# Nanobody variants against a Bacillaceae tRNA methyltransferase

One isoleucine on a helix of the target, a tRNA methyltransferase from Bacillaceae, is touched by all three CDR loops of the starting nanobody. Around it, the largely helical site offers more aliphatic side chains, lysines and tyrosines. All structures here are computed, and each gain, loss or lack of change in binding is a prediction rather than a measurement.

Target sequence, possibly one domain of the protein: MNLIKQIVNKKLNHISTKELLKYSKDYEVPITTEQADQIVLLMKGKNINIYDNGERLELLKKIAKVTSPTTAQQVNTLFQQLLK

Starting nanobody: QVQLVESGGGLVQAGGSLRLSCAASGLTSDNFHIAWFRRAPGKEREFVAAIRWRSGDTYYADSVKGRFTISRDHAKNTVSLQMNSLRPEDTAVYYCAAIEFKSDDLFEIYNPKIYWGQGTRVTVSA

Folding the sequences together gives this model.
Amino acid sequence: MNLIKQIVNKKLNHISTKELLKYSKDYEVPITTEQADQIVLLMKGKNINIYDNGERLELLKKIAKVTSPTTAQQVNTLFQQLLK
Amino acid sequence: QVQLVESGGGLVQAGGSLRLSCAASGLTSDNFHIAWFRRAPGKEREFVAAIRWRSGDTYYADSVKGRFTISRDHAKNTVSLQMNSLRPEDTAVYYCAAIEFKSDDLFEIYNPKIYWGQGTRVTVSA
């Protein structure tokens, strides 16, 4: 796996609620603090590889459960920017 | 201006060890990674290992995991690559690079500024 992909995965694996709320605001994907906490728990320490289609889709399913299908679709759009 | 100076290259037998060092100067922030790349004869430059200066997080190519260890020394502004269990296919010119990101934003990580050292030769004999 190339260096940039490893850096992105590591940043996601250690993301904080504060950082996630900042991205929510900056990229206009509205989530509550409670939802952000739950999303962080889905990712932190899980060693998720966002570049693996199966792992990414399972994460999106879990995000949809704690937020909504619409929010998960917006998150997926942001993930697609990381995959270019 | 950013300068990177590699040292520690040489000739070693397969199964042996070698320690490379990279002295960095002229970096104006701590938001960078120091990385080792290598170029074998007839091949393209490939990633070997990196360390994030601020946090100490490390990154390795699959081909060197468990054999190579990257570390940093804040007091000396140096990064070291300990290479153990060397194989003939590790023979290459090893380059130190500083990879500077514009921000910590995940979505702005695509086009870092990269500064290259001149390289140090490592030869692993059978």

Numbering is sequential along each chain, which makes that isoleucine I7. Swaps are always in the binder, and each variant is compared with the parent sequence, meaning the best design up to that point.

1. R52K and Y59V alter CDR2, where R52 sits near the like charge of target K11 and Y59 lies across target L3, Q6, I7 and K10. Predicted affinity is far lower, and the nanobody cannot be placed reliably. Valine probably covers too little of the helix, although the two swaps are not separated.

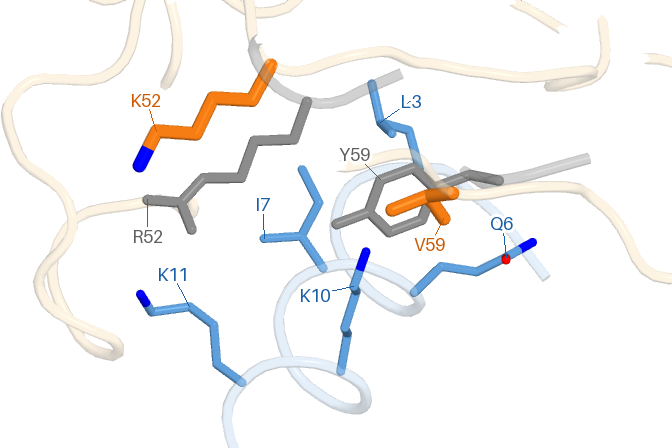
Binder Y59V and R52K with target L3, Q6, I7, K10 and K11, showing old side chains in gray, new ones in orange and target residues in blue. Here and below, any dashes link polar atoms that lie close in one sampled model; the text follows the consensus of the predictions, so the two can differ.

2. T58Y replaces a CDR2 threonine whose backbone hydrogen-bonds to target K10. Predicted affinity is essentially unchanged, and the swap is not kept. The tyrosine only grazes K10, so its ring seems to find little to rest on.

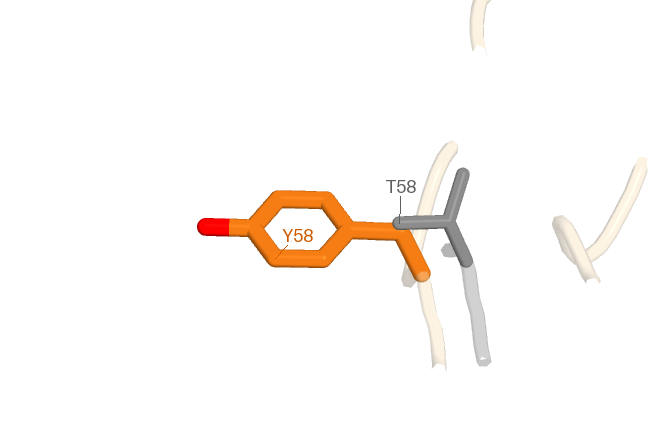
Binder T58Y, with no target residue near enough to draw.

3. D104E lengthens a CDR3 residue whose backbone hydrogen-bonds to target K11. The modelled interface holds level, and the parent sequence retains D104. The glutamate forms a salt bridge with K11 and a backbone hydrogen bond to target Y23. The cost of ordering and desolvating these flexible charges may cancel their attraction.

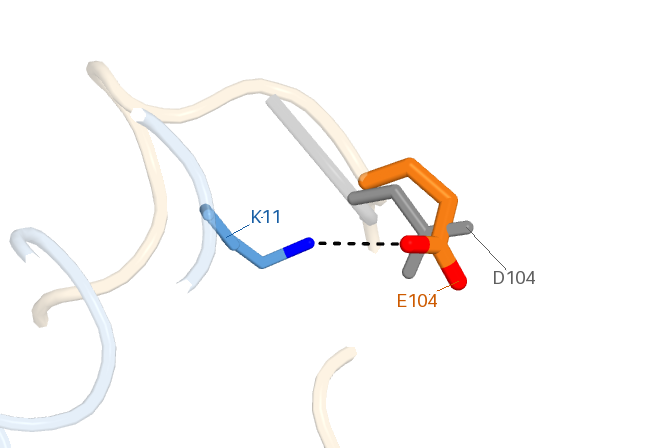
Binder D104E beside target K11.

4. T58E, Y59N and I109E come together. T58 bonds to target K10, Y59 covers the helix around target I7, and I109 in CDR3 rests against target I7, V8 and K11. The combination is expected to reduce affinity, and no dependable pose emerges. Putting polar groups in place of two packing side chains is a plausible cause.

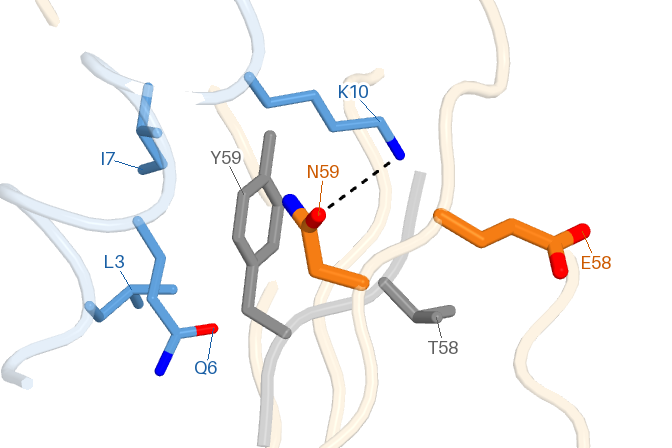
Binder Y59N and T58E with target L3, Q6, I7 and K10.

5. I109L alone changes the branching of the side chain that meets target I7, V8 and K11. Predicted affinity is higher, and this variant becomes the parent sequence. The leucine packs only against K11, so the contacts do not explain the gain.

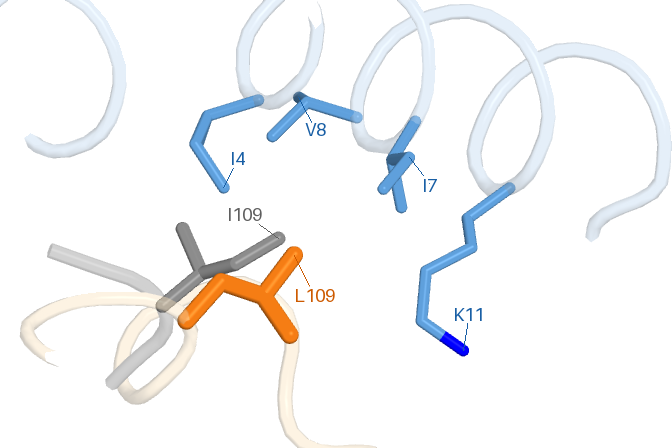
Binder I109L with target I4, I7, V8 and K11.

6. F101K puts lysine in place of the CDR3 ring that lies on target I4 and I7. The modelled interface deteriorates sharply, leaving no trustworthy pose. This single swap suggests that the isoleucines need a nonpolar partner, since they offer nothing to compensate a buried charge.

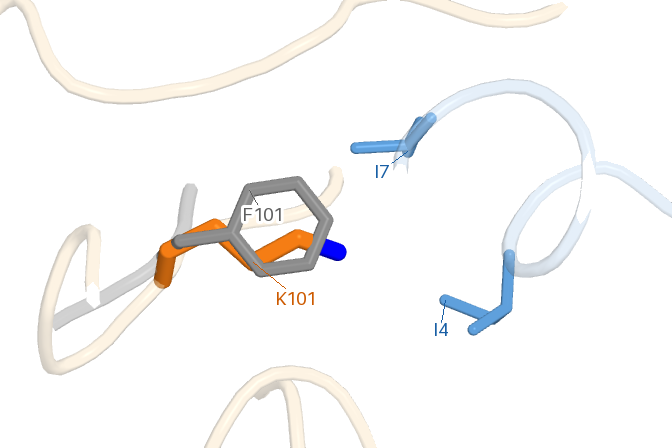
Binder F101K with target I4 and I7.

7. D104P, L106H and Y110E all fall in CDR3. D104 bonds to target K11, while Y110 has no consistent contact in this parent. L106 nestles among target V8, K11, L12, Y23 and L82, with a backbone hydrogen bond to Y23. Predicted affinity is much lower, and the binding mode is unresolved. Histidine may be too polar for these surroundings, or proline may distort the loop.

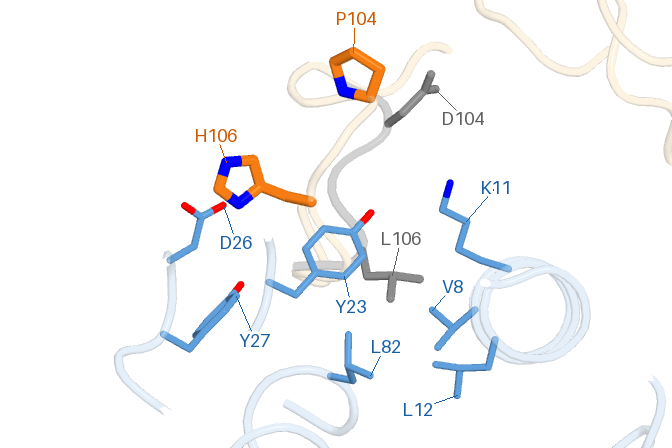
Binder L106H and D104P with target V8, K11, L12, Y23, D26, Y27 and L82.

8. L109V shortens the residue against target K11, and P112D replaces a CDR3 proline with no lasting target contact. Together they are expected to reduce affinity greatly. No reliable complex is obtained. Valine may lack reach, or the proline may help shape the loop without touching the target.

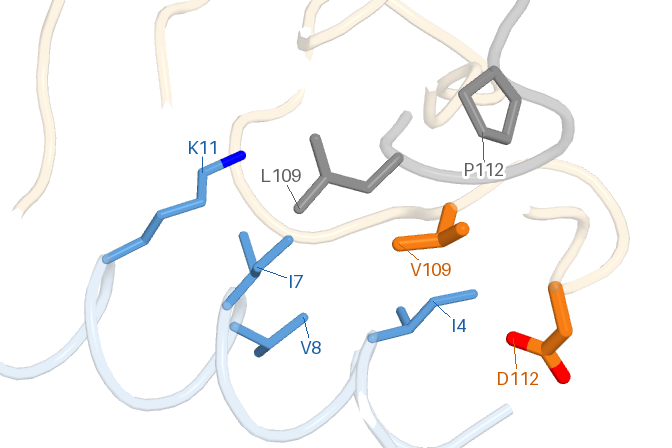
Binder L109V and P112D with target I4, I7, V8 and K11.

9. D105I removes a CDR3 carboxylate that hydrogen-bonds to target Y27 but also lies near the negative charge of target D26. The modelled interface deteriorates. Isoleucine merely brushes target Y23 and Y27, suggesting that the hydrogen bond is worth more than relief from charge repulsion.

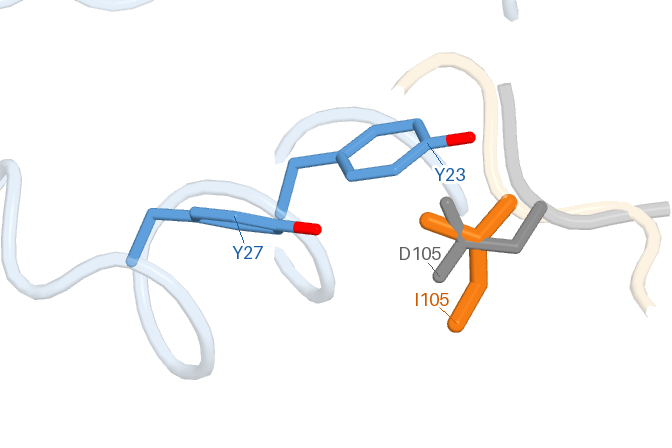
Binder D105I with target Y23 and Y27.

10. D57N, D105E and L106T span two loops. D57 in CDR2 leans on target K10, D105 bonds to target Y27, and L106 sits among target V8, K11, L12, Y23 and L82. Predicted affinity is far lower, with no convincing pose. A small, polar threonine in the leucine's mostly hydrophobic niche is a likely contributor, though any of the swaps could matter.

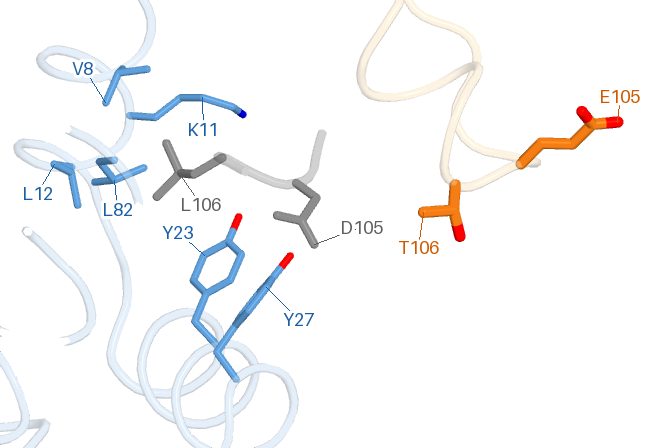
Binder L106T and D105E, laid onto the parent's pose, with target V8, K11, L12, Y23, Y27 and L82.

11. F107W enlarges the CDR3 ring that contacts target Y23, Y27, L78, Q81 and L82. Affinity is expected to stay about the same, so F107 remains. Tryptophan preserves most of the packing and hydrogen-bonds to the backbone of L78. The patch appears to accommodate a larger aromatic without rewarding it.

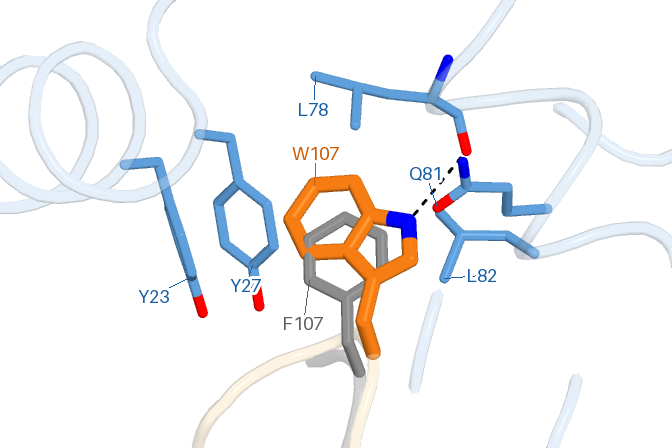
Binder F107W with target Y23, Y27, L78, Q81 and L82.

12. A50K changes a CDR2 alanine touching target L3, and F107L replaces the ring beside target Y23, Y27, L78, Q81 and L82. The modelled interface deteriorates severely, and the nanobody's position becomes uncertain. Lysine may crowd L3, while leucine may fill the aromatic patch poorly.

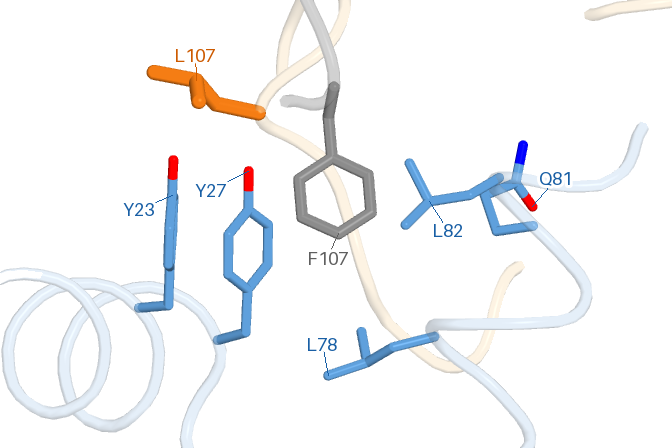
Binder F107L with target Y23, Y27, L78, Q81 and L82.

13. Y59W exchanges the tyrosine on target L3, Q6, I7 and K10 for a broader ring. Predicted affinity is lower. Tryptophan reaches the same residues and adds a hydrogen bond to the Q6 backbone, but binder Y60 loses its own backbone bond to Q6. The extra bulk may displace this neighbouring framework residue.

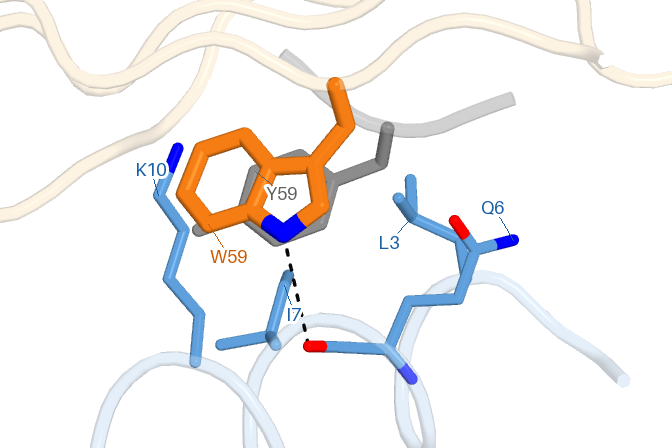
Binder Y59W with target L3, Q6, I7 and K10.

14. L106M and E108R modify CDR3. L106 contacts target V8, K11, L12, Y23 and L82, whereas E108 has no regular partner. The pair is expected to enhance affinity greatly, and both swaps enter the parent sequence. M106 keeps the leucine's contacts except V8, and R108 hydrogen-bonds to target Y27. Elsewhere, binder D105 gains packing against Y23, and binder T58 loses its bond to target K10. Flexible methionine may let the loop settle, and arginine may suit a region near acidic target D26, but neither can be credited alone.

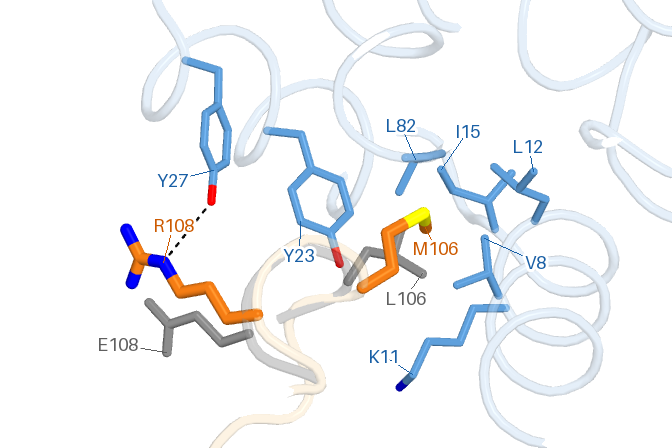
Binder L106M and E108R with target V8, K11, L12, I15, Y23, Y27 and L82.

15. D105F replaces the aspartate that now lies against target Y23 and Y27 and still hydrogen-bonds to Y27. Predicted affinity is much lower. The ring contacts target K22 and Y23, leaving Y27 behind. Binder T58 regains its bond to target K10, while binder R52 approaches the like charge of target K11. As with isoleucine here, losing the polar link to Y27 is a likely cost.

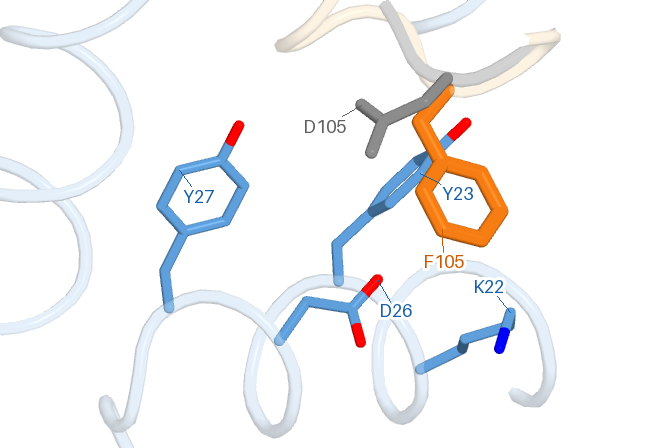
Binder D105F with target K22, Y23, D26 and Y27.

16. D57E and Y59L affect CDR2 residues that both touch target K10, with Y59 also covering target L3, Q6 and I7. The modelled interface deteriorates markedly, and no pose is well supported. Leucine may be unable to replace the flat face of tyrosine, though the longer acid could contribute.

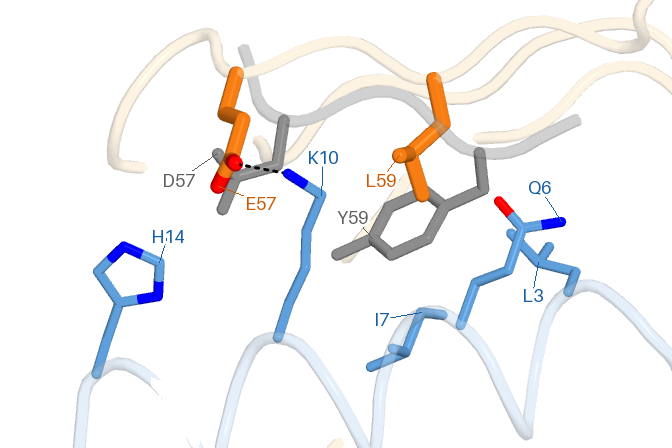
Binder Y59L and D57E with target L3, Q6, I7, K10 and H14.

17. D105K reverses the charge of the residue bonded to target Y27, and F107L removes the ring on target Y23, Y27, L78, Q81 and L82. A large reduction in affinity is expected, and the new contacts cannot be assigned. Any attraction between lysine and target D26 seems insufficient to offset changing both partners of Y27.

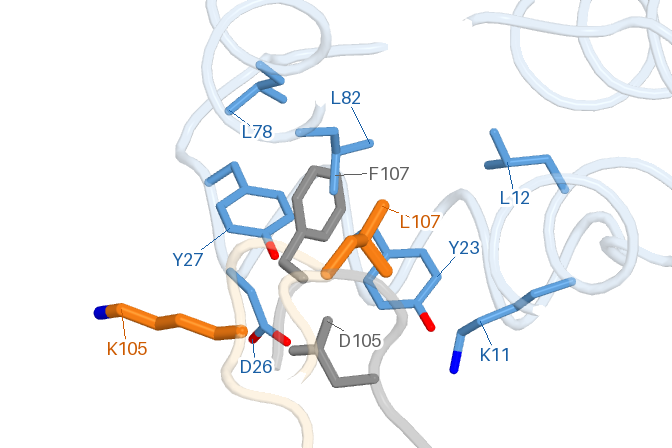
Binder F107L and D105K with target K11, L12, Y23, D26, Y27, L78 and L82.

18. Y59R and F107V replace the CDR2 ring on the helix around target I7 and the CDR3 ring beside target Y23 and Y27. Predicted affinity is far lower, without a credible bound arrangement. Aromatic packing is probably lost on both sides of the site at once.

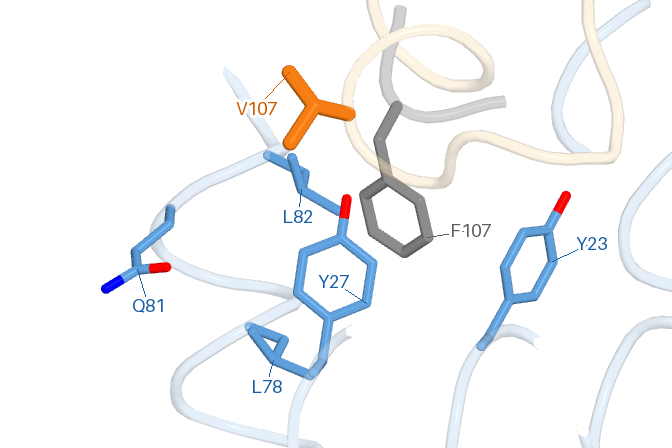
Binder F107V with target Y23, Y27, L78, Q81 and L82.

19. H33F, T58I and Y110R place a swap in each CDR. H33 rests on target I7, T58 only skims target K10, and Y110 has no persistent contact. The modelled interface improves, and all three are kept. F33 still meets I7, I58 restores the backbone hydrogen bond to K10, and R110 finds no steady partner. Phenylalanine may suit I7 better than the more polar histidine, but its share of the gain is unknown.

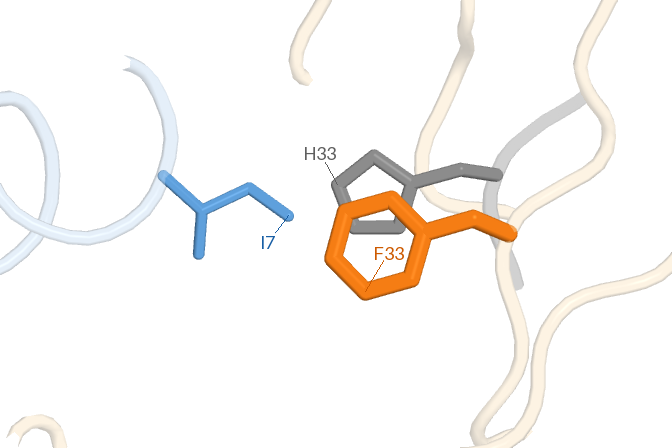
Binder H33F against target I7.

Variant 19 is the best design overall, with far higher predicted affinity than the start and a confidently modelled interface. It carries H33F, T58I, L106M, E108R, I109L and Y110R.

Final nanobody: QVQLVESGGGLVQAGGSLRLSCAASGLTSDNFFIAWFRRAPGKEREFVAAIRWRSGDIYYADSVKGRFTISRDHAKNTVSLQMNSLRPEDTAVYYCAAIEFKSDDMFRLRNPKIYWGQGTRVTVSA

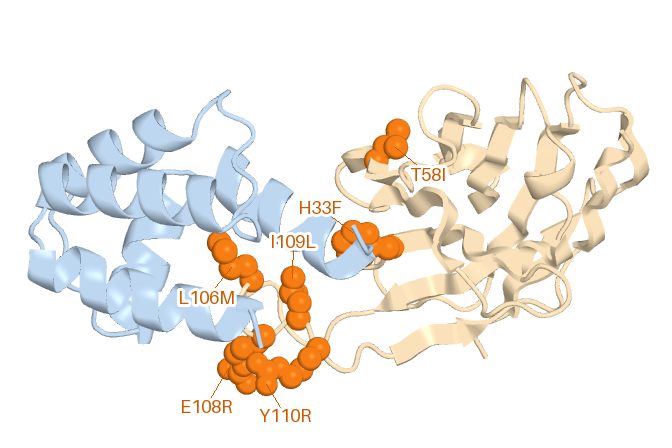
The whole final complex, with the target pale blue, the binder pale orange and side chains that differ from the start as orange spheres.

## What the target wants from a binder

The predictions favor aromatic cover for the helix around target I7, supplied by binder F33, Y59 and F101. Tyrosine is preferred at 59, where even tryptophan lowers predicted affinity. Binder F47 and A50 meet target L3, and the backbones of binder I58 and Y60 bond to target K10 and Q6. At binder 109, leucine is favored over isoleucine.

Around target Y23, Y27, L78 and L82, the models favor a long nonpolar side chain at binder 106, phenylalanine or tryptophan at 107, and aspartate at 105 to hydrogen-bond with Y27. Binder M106 and R108 together give the largest predicted gain, although the arginine's bond is not among the final contacts.

The clearest things to avoid are lysine at binder 101 and hydrophobic replacements at 105. Non-aromatic residues at 59 or 107, polar ones at 106 and lysine at 50 also accompany predicted losses, though only in combination with other swaps. An added salt bridge or hydrogen bond does not by itself ensure higher predicted affinity.